Side-chain swaps in a minibinder against a Zooshikella DUF6916 protein

Target, a DUF6916 domain-containing protein from Zooshikella (possibly a single domain of it): MQVDTLAQLKHDDFGKHIQEKFIVKDVGVDVFIELIEVKQLYRAIKKGGRDQFSLLFKARDEILLPQKTYHLEHEKMGRLDIFLVPIGHECPEDQGGQAFYLYEAIFT

Starting binder, 78 residues: GIEEYLEKLEELAEEDYEPQFDFYKLVKKLIKEYGIEKARDVFKRLRSKLKKVLENSDISPAQKENIEAAIELLKRLI

This is the structural model for those sequences.
């Protein structure tokens, strides 16, 4: 049995893969993003309702990924189509620190 | 209440600076507080309002870009 749609994925499915890398495909080069947080937004009250959660990704700032649905690949989760929104650009204070972009995806 | 979210989200979407971070944060807060089912009414009404603003030739290129990004995000949540 395969997980073919994002509608079947839940908060816990992603929680196992915090600090793991996902690869953004079809943007000219492979862009690596790291899952750093899974946050529950809303717990469904009604039977049959779905919890809402968000994913936070970190990526080196070599290329900015504009707001778009991207084809992602993960070693264990396989292929995923995820709508990413750039939400931040961090620049470490020290000279050796690597700047990075933050991206977020909401699952409803 | 929930109507205050509509007013604030519309205000943020129409700014000519980088309001997407604040806009996105408020979208998440609305979903967290009310859940997606109740939030969708706000999203549908906001998308309708923003589409009408795009038809107005008085907006700057930066405002247009922000409004289009907001509409695309809302489309995904509706």
């Amino acid at each position: 049995m395969q997980v073919d749609t994002l509608a079947q994925l839940k908060h816990d499915d992603f929680g196992k893969h915090i600090q793991e890398k996902f690869i953004v495909k079809d943007v000219g080069v492979d862009v690596f993003i790291e899952l750093i947080e899974v946050k529950q937004l809303y717990r469904a009250i009604k039977k049959g309702g779905r919890d809402q959660f968000s994913l936070l990704f970190k990526a080196r700032d070599e290329i900015l990924l504009p707001q778009k649905t991207y084809h992602l690949e993960h070693e264990k989760m396989g292929r995923l189509d995820i709508f990413l929104v750039p939400i931040g650009h961090e620049c470490p204070e020290d000279q050796g620190g690597q700047a990075f972009y933050l991206y977020e995806a909401i699952f409803t | 209440g929930i109507e205050e979210y509509l007013e604030k989200l519309e205000e943020l979407a129409e700014e000519d600076y980088e309001p997407q971070f604040d806009f996105y944060k408020l979208v998440k807060k609305l979903i967290k507080e009310y859940g997606i089912e109740k939030a969708r009414d706000v999203f549908k009404r906001l998308r309708s309002k923003l589409k009408k603003v795009l038809e107005n030739s008085d907006i700057s290129p930066a405002q247009k870009e922000n409004i289009e990004a907001a509409i695309e995000l809302l489309k995904r949540l509706i």

The site lay mostly on the target's strands, where hydrophobic L41, F83, V85, I87 and I106 were joined by polar Q52 and acidic E104, with Q67 and T108 in loops. The binder faced it with helices 2 and 4 and the start of helix 3. All structures and binding changes were computed, and none was checked by measurement. Each trial swapped binder residues in the parent, the best design up to that point.

Trial 1 made K32→H in helix 2, where the lysine lay against target L41. The predicted advantage went to the parent. Histidine found no lasting contact, and binder I36 lost its backbone hydrogen bond to target Q52. Lysine's long carbon chain probably reached L41 more easily.

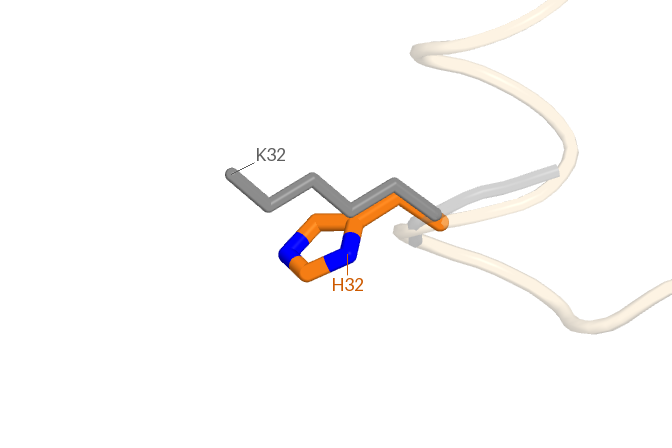
K32→H, with the old binder overlaid on the new pose, the old side chain gray and the new orange; target residues, blue in other close-ups, are too distant to appear. Each close-up shows one of several predicted models, with close polar atoms joined by dashes; the text counts only contacts that most of the models share.

Trial 2 made L73→V in helix 4, at a contact with target F83. The prediction was that binding would be badly compromised. No reliable bound arrangement emerged. Valine is shorter and less suited to a helix, and either property could have mattered.

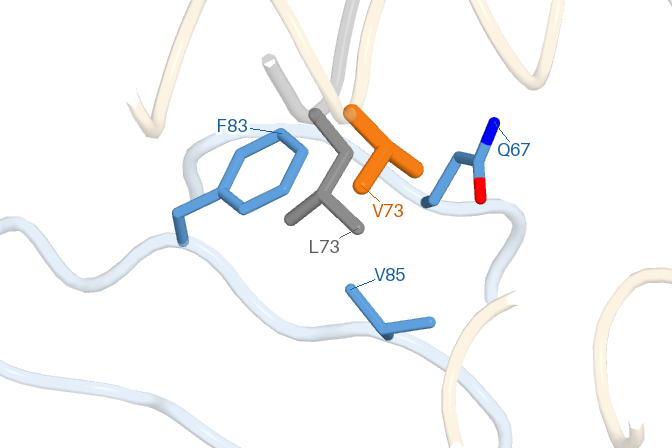
L73→V with target Q67, F83 and V85.

Trial 3 made Y24→R in helix 2, replacing a ring that covered target V85, I87, E104 and I106. The swap was classed as strongly reducing predicted affinity. The binder could not be placed with confidence, which suggested that a charge complementary to E104 was no substitute for aromatic packing.

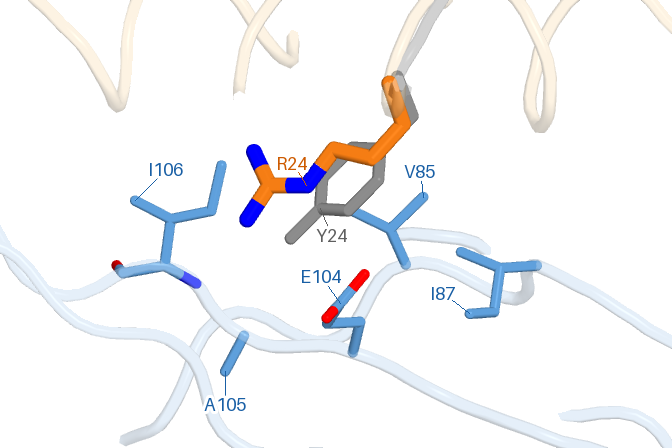
Y24→R overlaid on the parent's pose, with target V85, I87, E104 and I106.

Trial 4 made R76→H in helix 4, where arginine rested on target F83. The result read as a large gain for modelled binding, and H76 was carried forward. Histidine kept that contact, while binder Y24 gained a hydrogen bond to target E104. A compact ring may have fitted the phenylalanine better and let the rest of the interface settle.

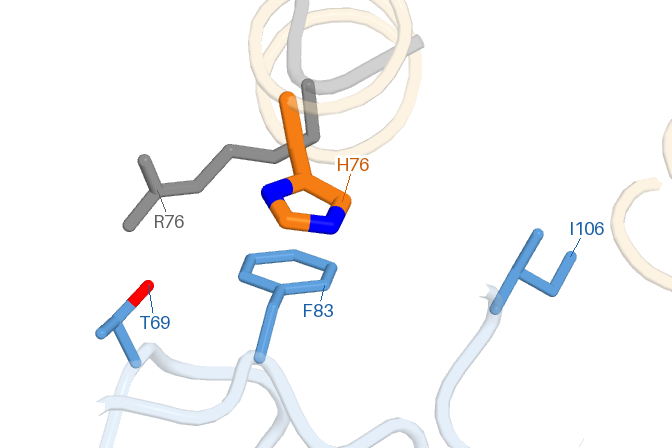
R76→H with target T69, F83 and I106.

Trial 5 made K28→R in helix 2, where lysine lay across target L41 and I106 and formed a salt bridge with E104. In predicted binding, the variant fell far below the parent. Arginine kept those partners and added a hydrogen bond to target S54, but binder L77 came off target I106. The local contacts did not explain so large a drop, though the bulkier tip may have disturbed the overall fit.

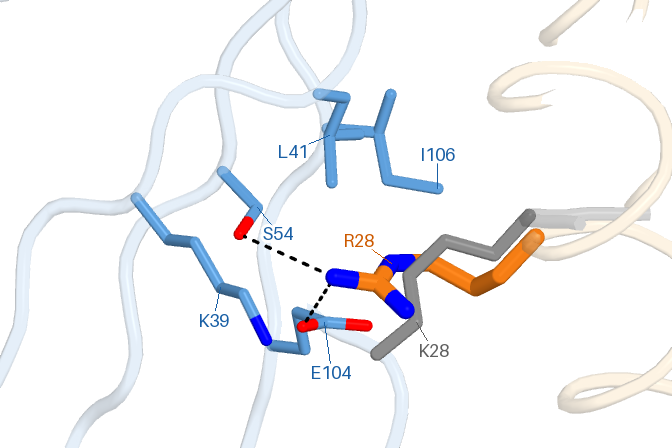
K28→R with target L41, S54, E104 and I106.

Trial 6 made I31→E in helix 2, where isoleucine sat against target Q52 and I106. The computed comparison heavily favored the parent. The variant had no dependable pose, plausibly because burying a carboxylate beside a hydrophobic side chain is costly.

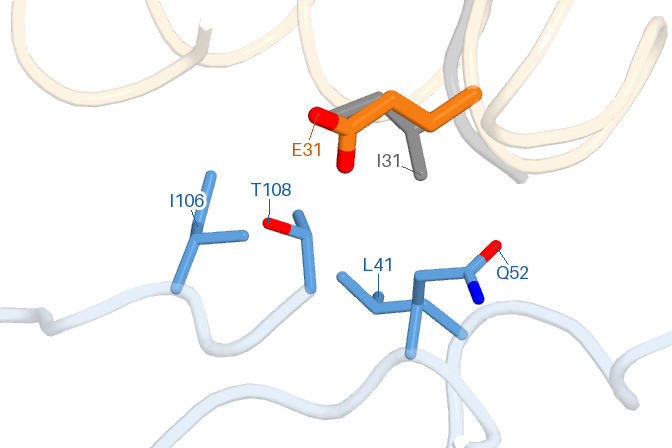
I31→E overlaid on the parent's pose, with target L41, Q52 and I106.

Trial 7 combined E15→K, K28→R and K32→H. Binder E15, in a loop, had no stable contact, K28 bridged to target E104, and K32 touched target L41 near the like-charged target K39. Together the swaps were expected to impair binding severely. R28 paired with target E37 and E104, H32 hydrogen-bonded to target K39, and K15 stayed free. However, the binder shifted, and its Y24 and I31 both left target I106. The new polar links apparently did not repay the lost packing.

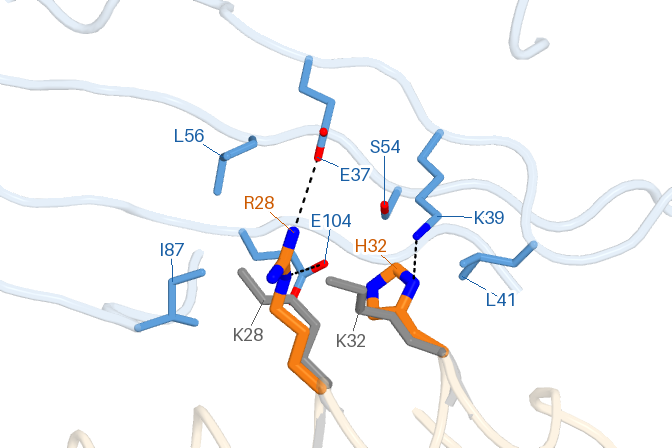
K28→R and K32→H, with the old binder overlaid on the new pose, near target E37, K39, L41 and E104.

Trial 8 made E72→W in helix 4, where glutamate leaned on target F83. The prediction marked it as sharply affinity-reducing. No trustworthy complex was obtained. Although aromatic rings often pair well, tryptophan may have been too large here.

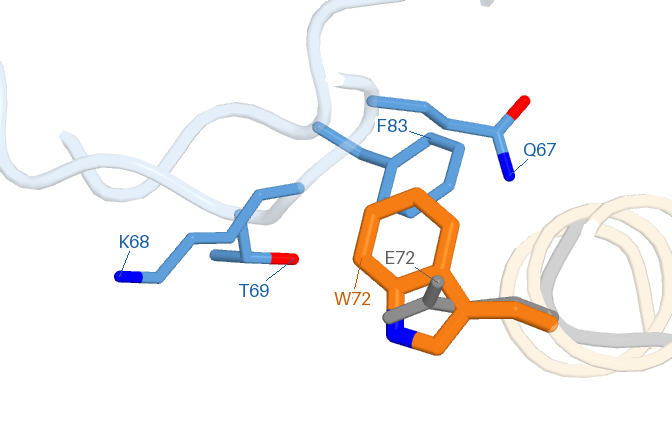
E72→W overlaid on the parent's pose, with target Q67, T69 and F83.

Trial 9 combined Q20→R, Y24→R and I36→M. The binder's loop residue Q20 grazed target Q67, Y24 covered the patch around target V85, and I36 in helix 3 met target Q52 and T108. This amounted to a large loss for predicted binding. R20 made only glancing contacts, R24 formed a salt bridge with target E104 but left I87, and M36 kept the packing without the backbone hydrogen bond to target Q52. Given trial 3, removing the tyrosine was a likely contributor.

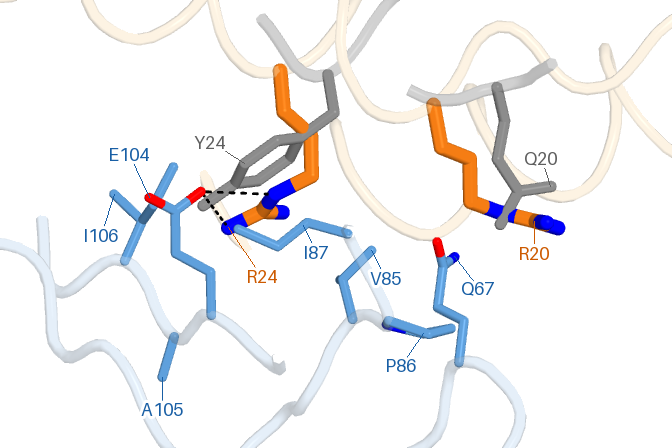
Y24→R and Q20→R with target Q67, V85, I87 and E104.

Trial 10 combined K25→R, E33→M and A69→N. In binder helix 2, K25 had no regular partner and E33 brushed target Y42, while in helix 4, A69 had a backbone hydrogen bond to target Q67. The variant outperformed the parent in modelled binding, and all three swaps were carried forward. Contacts at those positions stayed the same, but binder I31 gained packing against target L41. That may have helped, although no single swap could be credited.

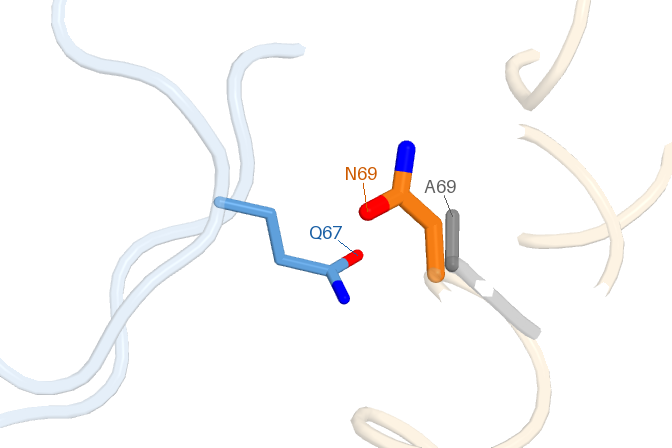
A69→N with target Q67.

Trial 11 combined Q20→M and G35→D in loops with E37→D in helix 3. The old residues only skimmed the target: Q20 at P86, G35 at Y42 and Q52, and E37 at K46. The parent held a wide predicted advantage. M20 and D37 remained marginal, and D35 made no persistent contact. Binder R40 gained a hydrogen bond to target T108, but K28 left target L41 and I36 lost its bond to target Q52. Replacing the flexible glycine may have strained the turn before helix 3.

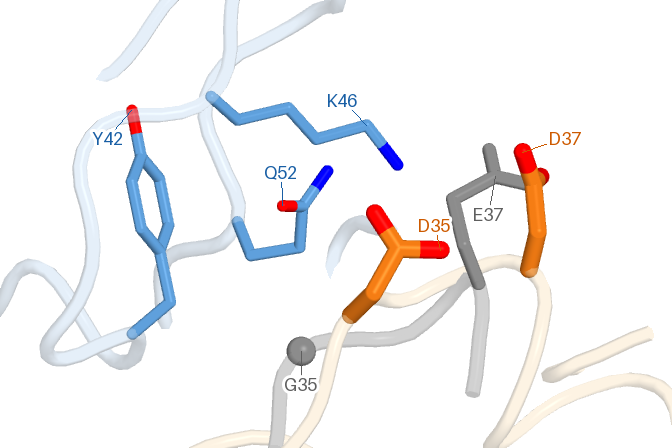
G35→D and E37→D with target Y42, K46 and Q52.

Trial 12 combined Y24→K, K28→D and N69→Q. Binder Y24 and K28 both engaged target E104 and I106, and N69 bonded to target Q67. Binding was predicted to suffer greatly. K24 took over the salt bridge and Q69 added a hydrogen bond to Q67, but D28 put a negative charge beside E104. The pose moved and binder I31 lost its packing, probably through some mix of repulsion and the missing ring.

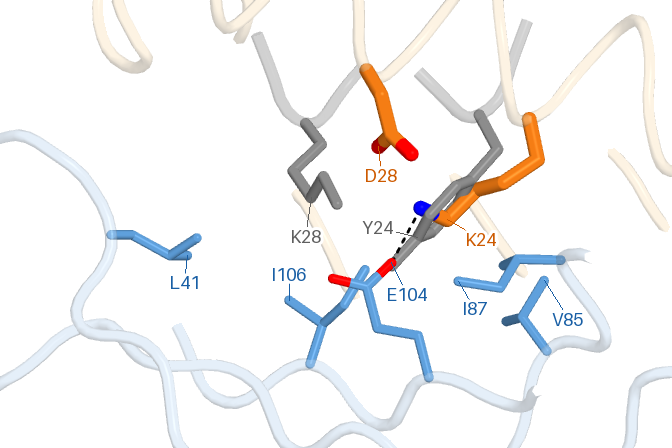
Y24→K and K28→D with target V85, I87, E104 and I106.

Trial 13 combined K28→V, Y34→V and N69→Y. Binder K28 held the bridge to target E104, Y34 in helix 2 lightly met target Y42, and N69 bonded to target Q67. The set was computed to be affinity-reducing. V28 reached only target L41, V34 stayed peripheral, and Y69 added packing on Q67. Binder I31 and L73 slipped off target I106 and F83, respectively. New links, including a salt bridge from binder E37 to target K46, may have partly offset the losses.

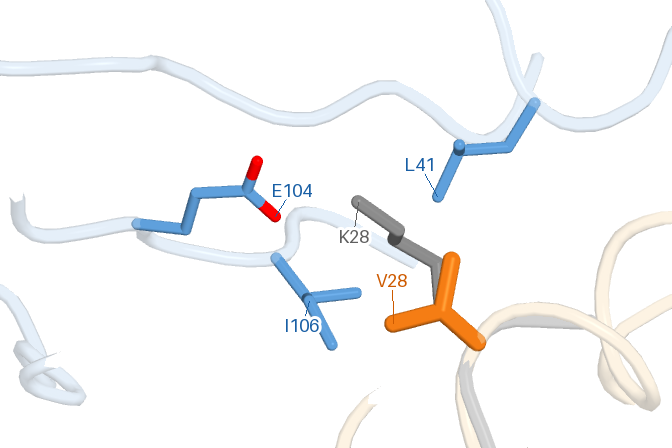
K28→V with target L41, E104 and I106.

Trial 14 combined I36→L, E37→R and E72→K. Binder I36 met target Q52 and T108, E37 grazed target K46, and E72 lay on target F83 while hydrogen-bonding to Q67. The modelling pointed to a heavy loss for binding. L36 retained only T108, R37 had no steady partner, and K72 scarcely reached Q67 or F83. Binder I31 also lost packing, so the damage was probably spread over several positions.

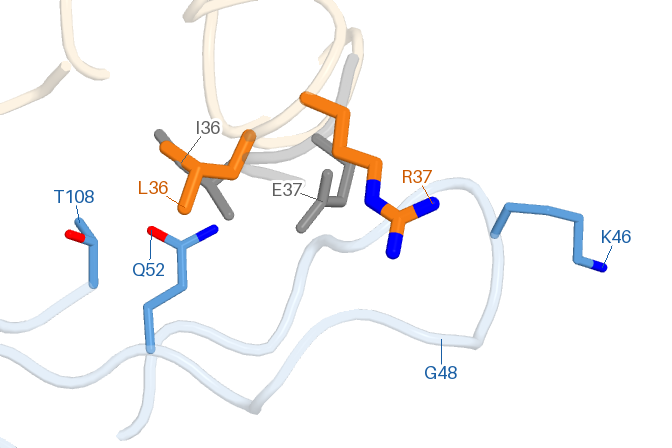
I36→L and E37→R with target K46, Q52 and T108.

Trial 15 combined N69→H, H76→L and L77→V in helix 4, at contacts with target Q67, F83 and I106, respectively. The variant's predicted binding trailed the parent's by a long way. With no credible pose, the cause remained open, though losing the ring introduced in trial 4 was a reasonable suspect.

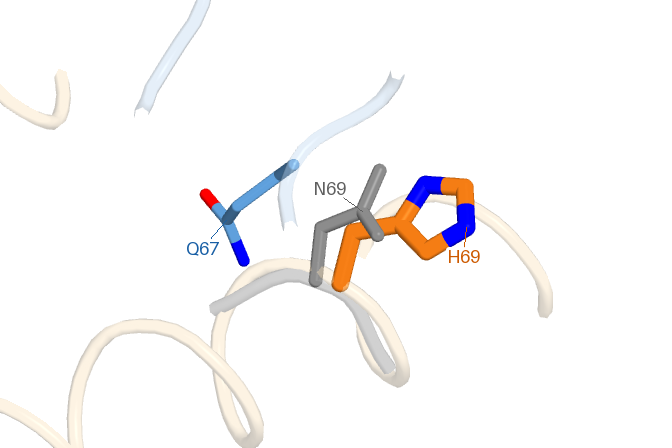
N69→H overlaid on the parent's pose, with target Q67.

Trial 16 made K28→R alone on the newer parent, whose lysine still touched target L41, I106 and E104. The predicted advantage lay overwhelmingly with the parent. Arginine preserved the salt bridge but left both hydrophobic partners, and binder Y24 and I31 lost some packing. Shape therefore seemed to matter here as well as charge.

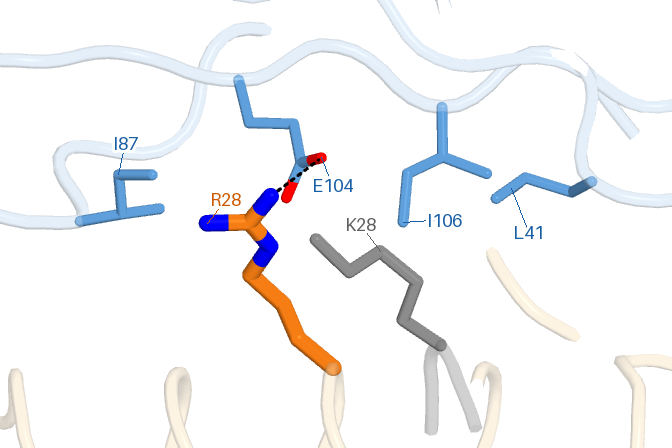
K28→R with target L41, I87, E104 and I106.

The best design overall came from trial 10 and carried K25→R, E33→M, A69→N and R76→H. Its interface was modelled with confidence, and its predicted binding was far better than that of the start.

Final binder: GIEEYLEKLEELAEEDYEPQFDFYRLVKKLIKMYGIEKARDVFKRLRSKLKKVLENSDISPAQKENIENAIELLKHLI

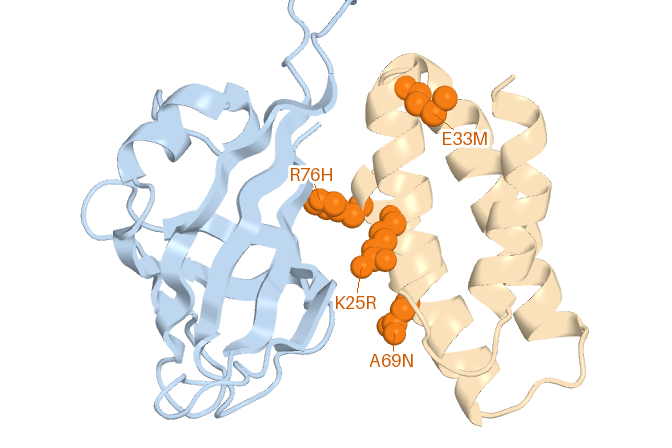
The final complex, with the target pale blue, the binder pale orange and side chains that differ from the start as orange spheres.

On binder helix 2, the predictions favored tyrosine at 24 to cover target V85, I87 and I106 and hydrogen-bond to E104. They favored lysine at 28 to pair with that same acid while lying across target L41 and I106, supported by hydrophobic isoleucine at 31 and the long lysine chain at 32. Isoleucine at 36 held target Q52 and T108, although its alternatives were tried only in combination. On helix 4, the preferred arrangement put glutamate at 72, leucine at 73 and a compact histidine at 76 around target F83, with position 69 bonded to target Q67 and leucine at 77 on target I106.

The predictions argued against a basic residue at binder position 24, arginine at 28, an acid at 31, histidine at 32, tryptophan at 72 and valine at 73, and less directly against an acid facing target E104. Added salt bridges and hydrogen bonds were not favored when they came at the cost of hydrophobic packing on the target's strands.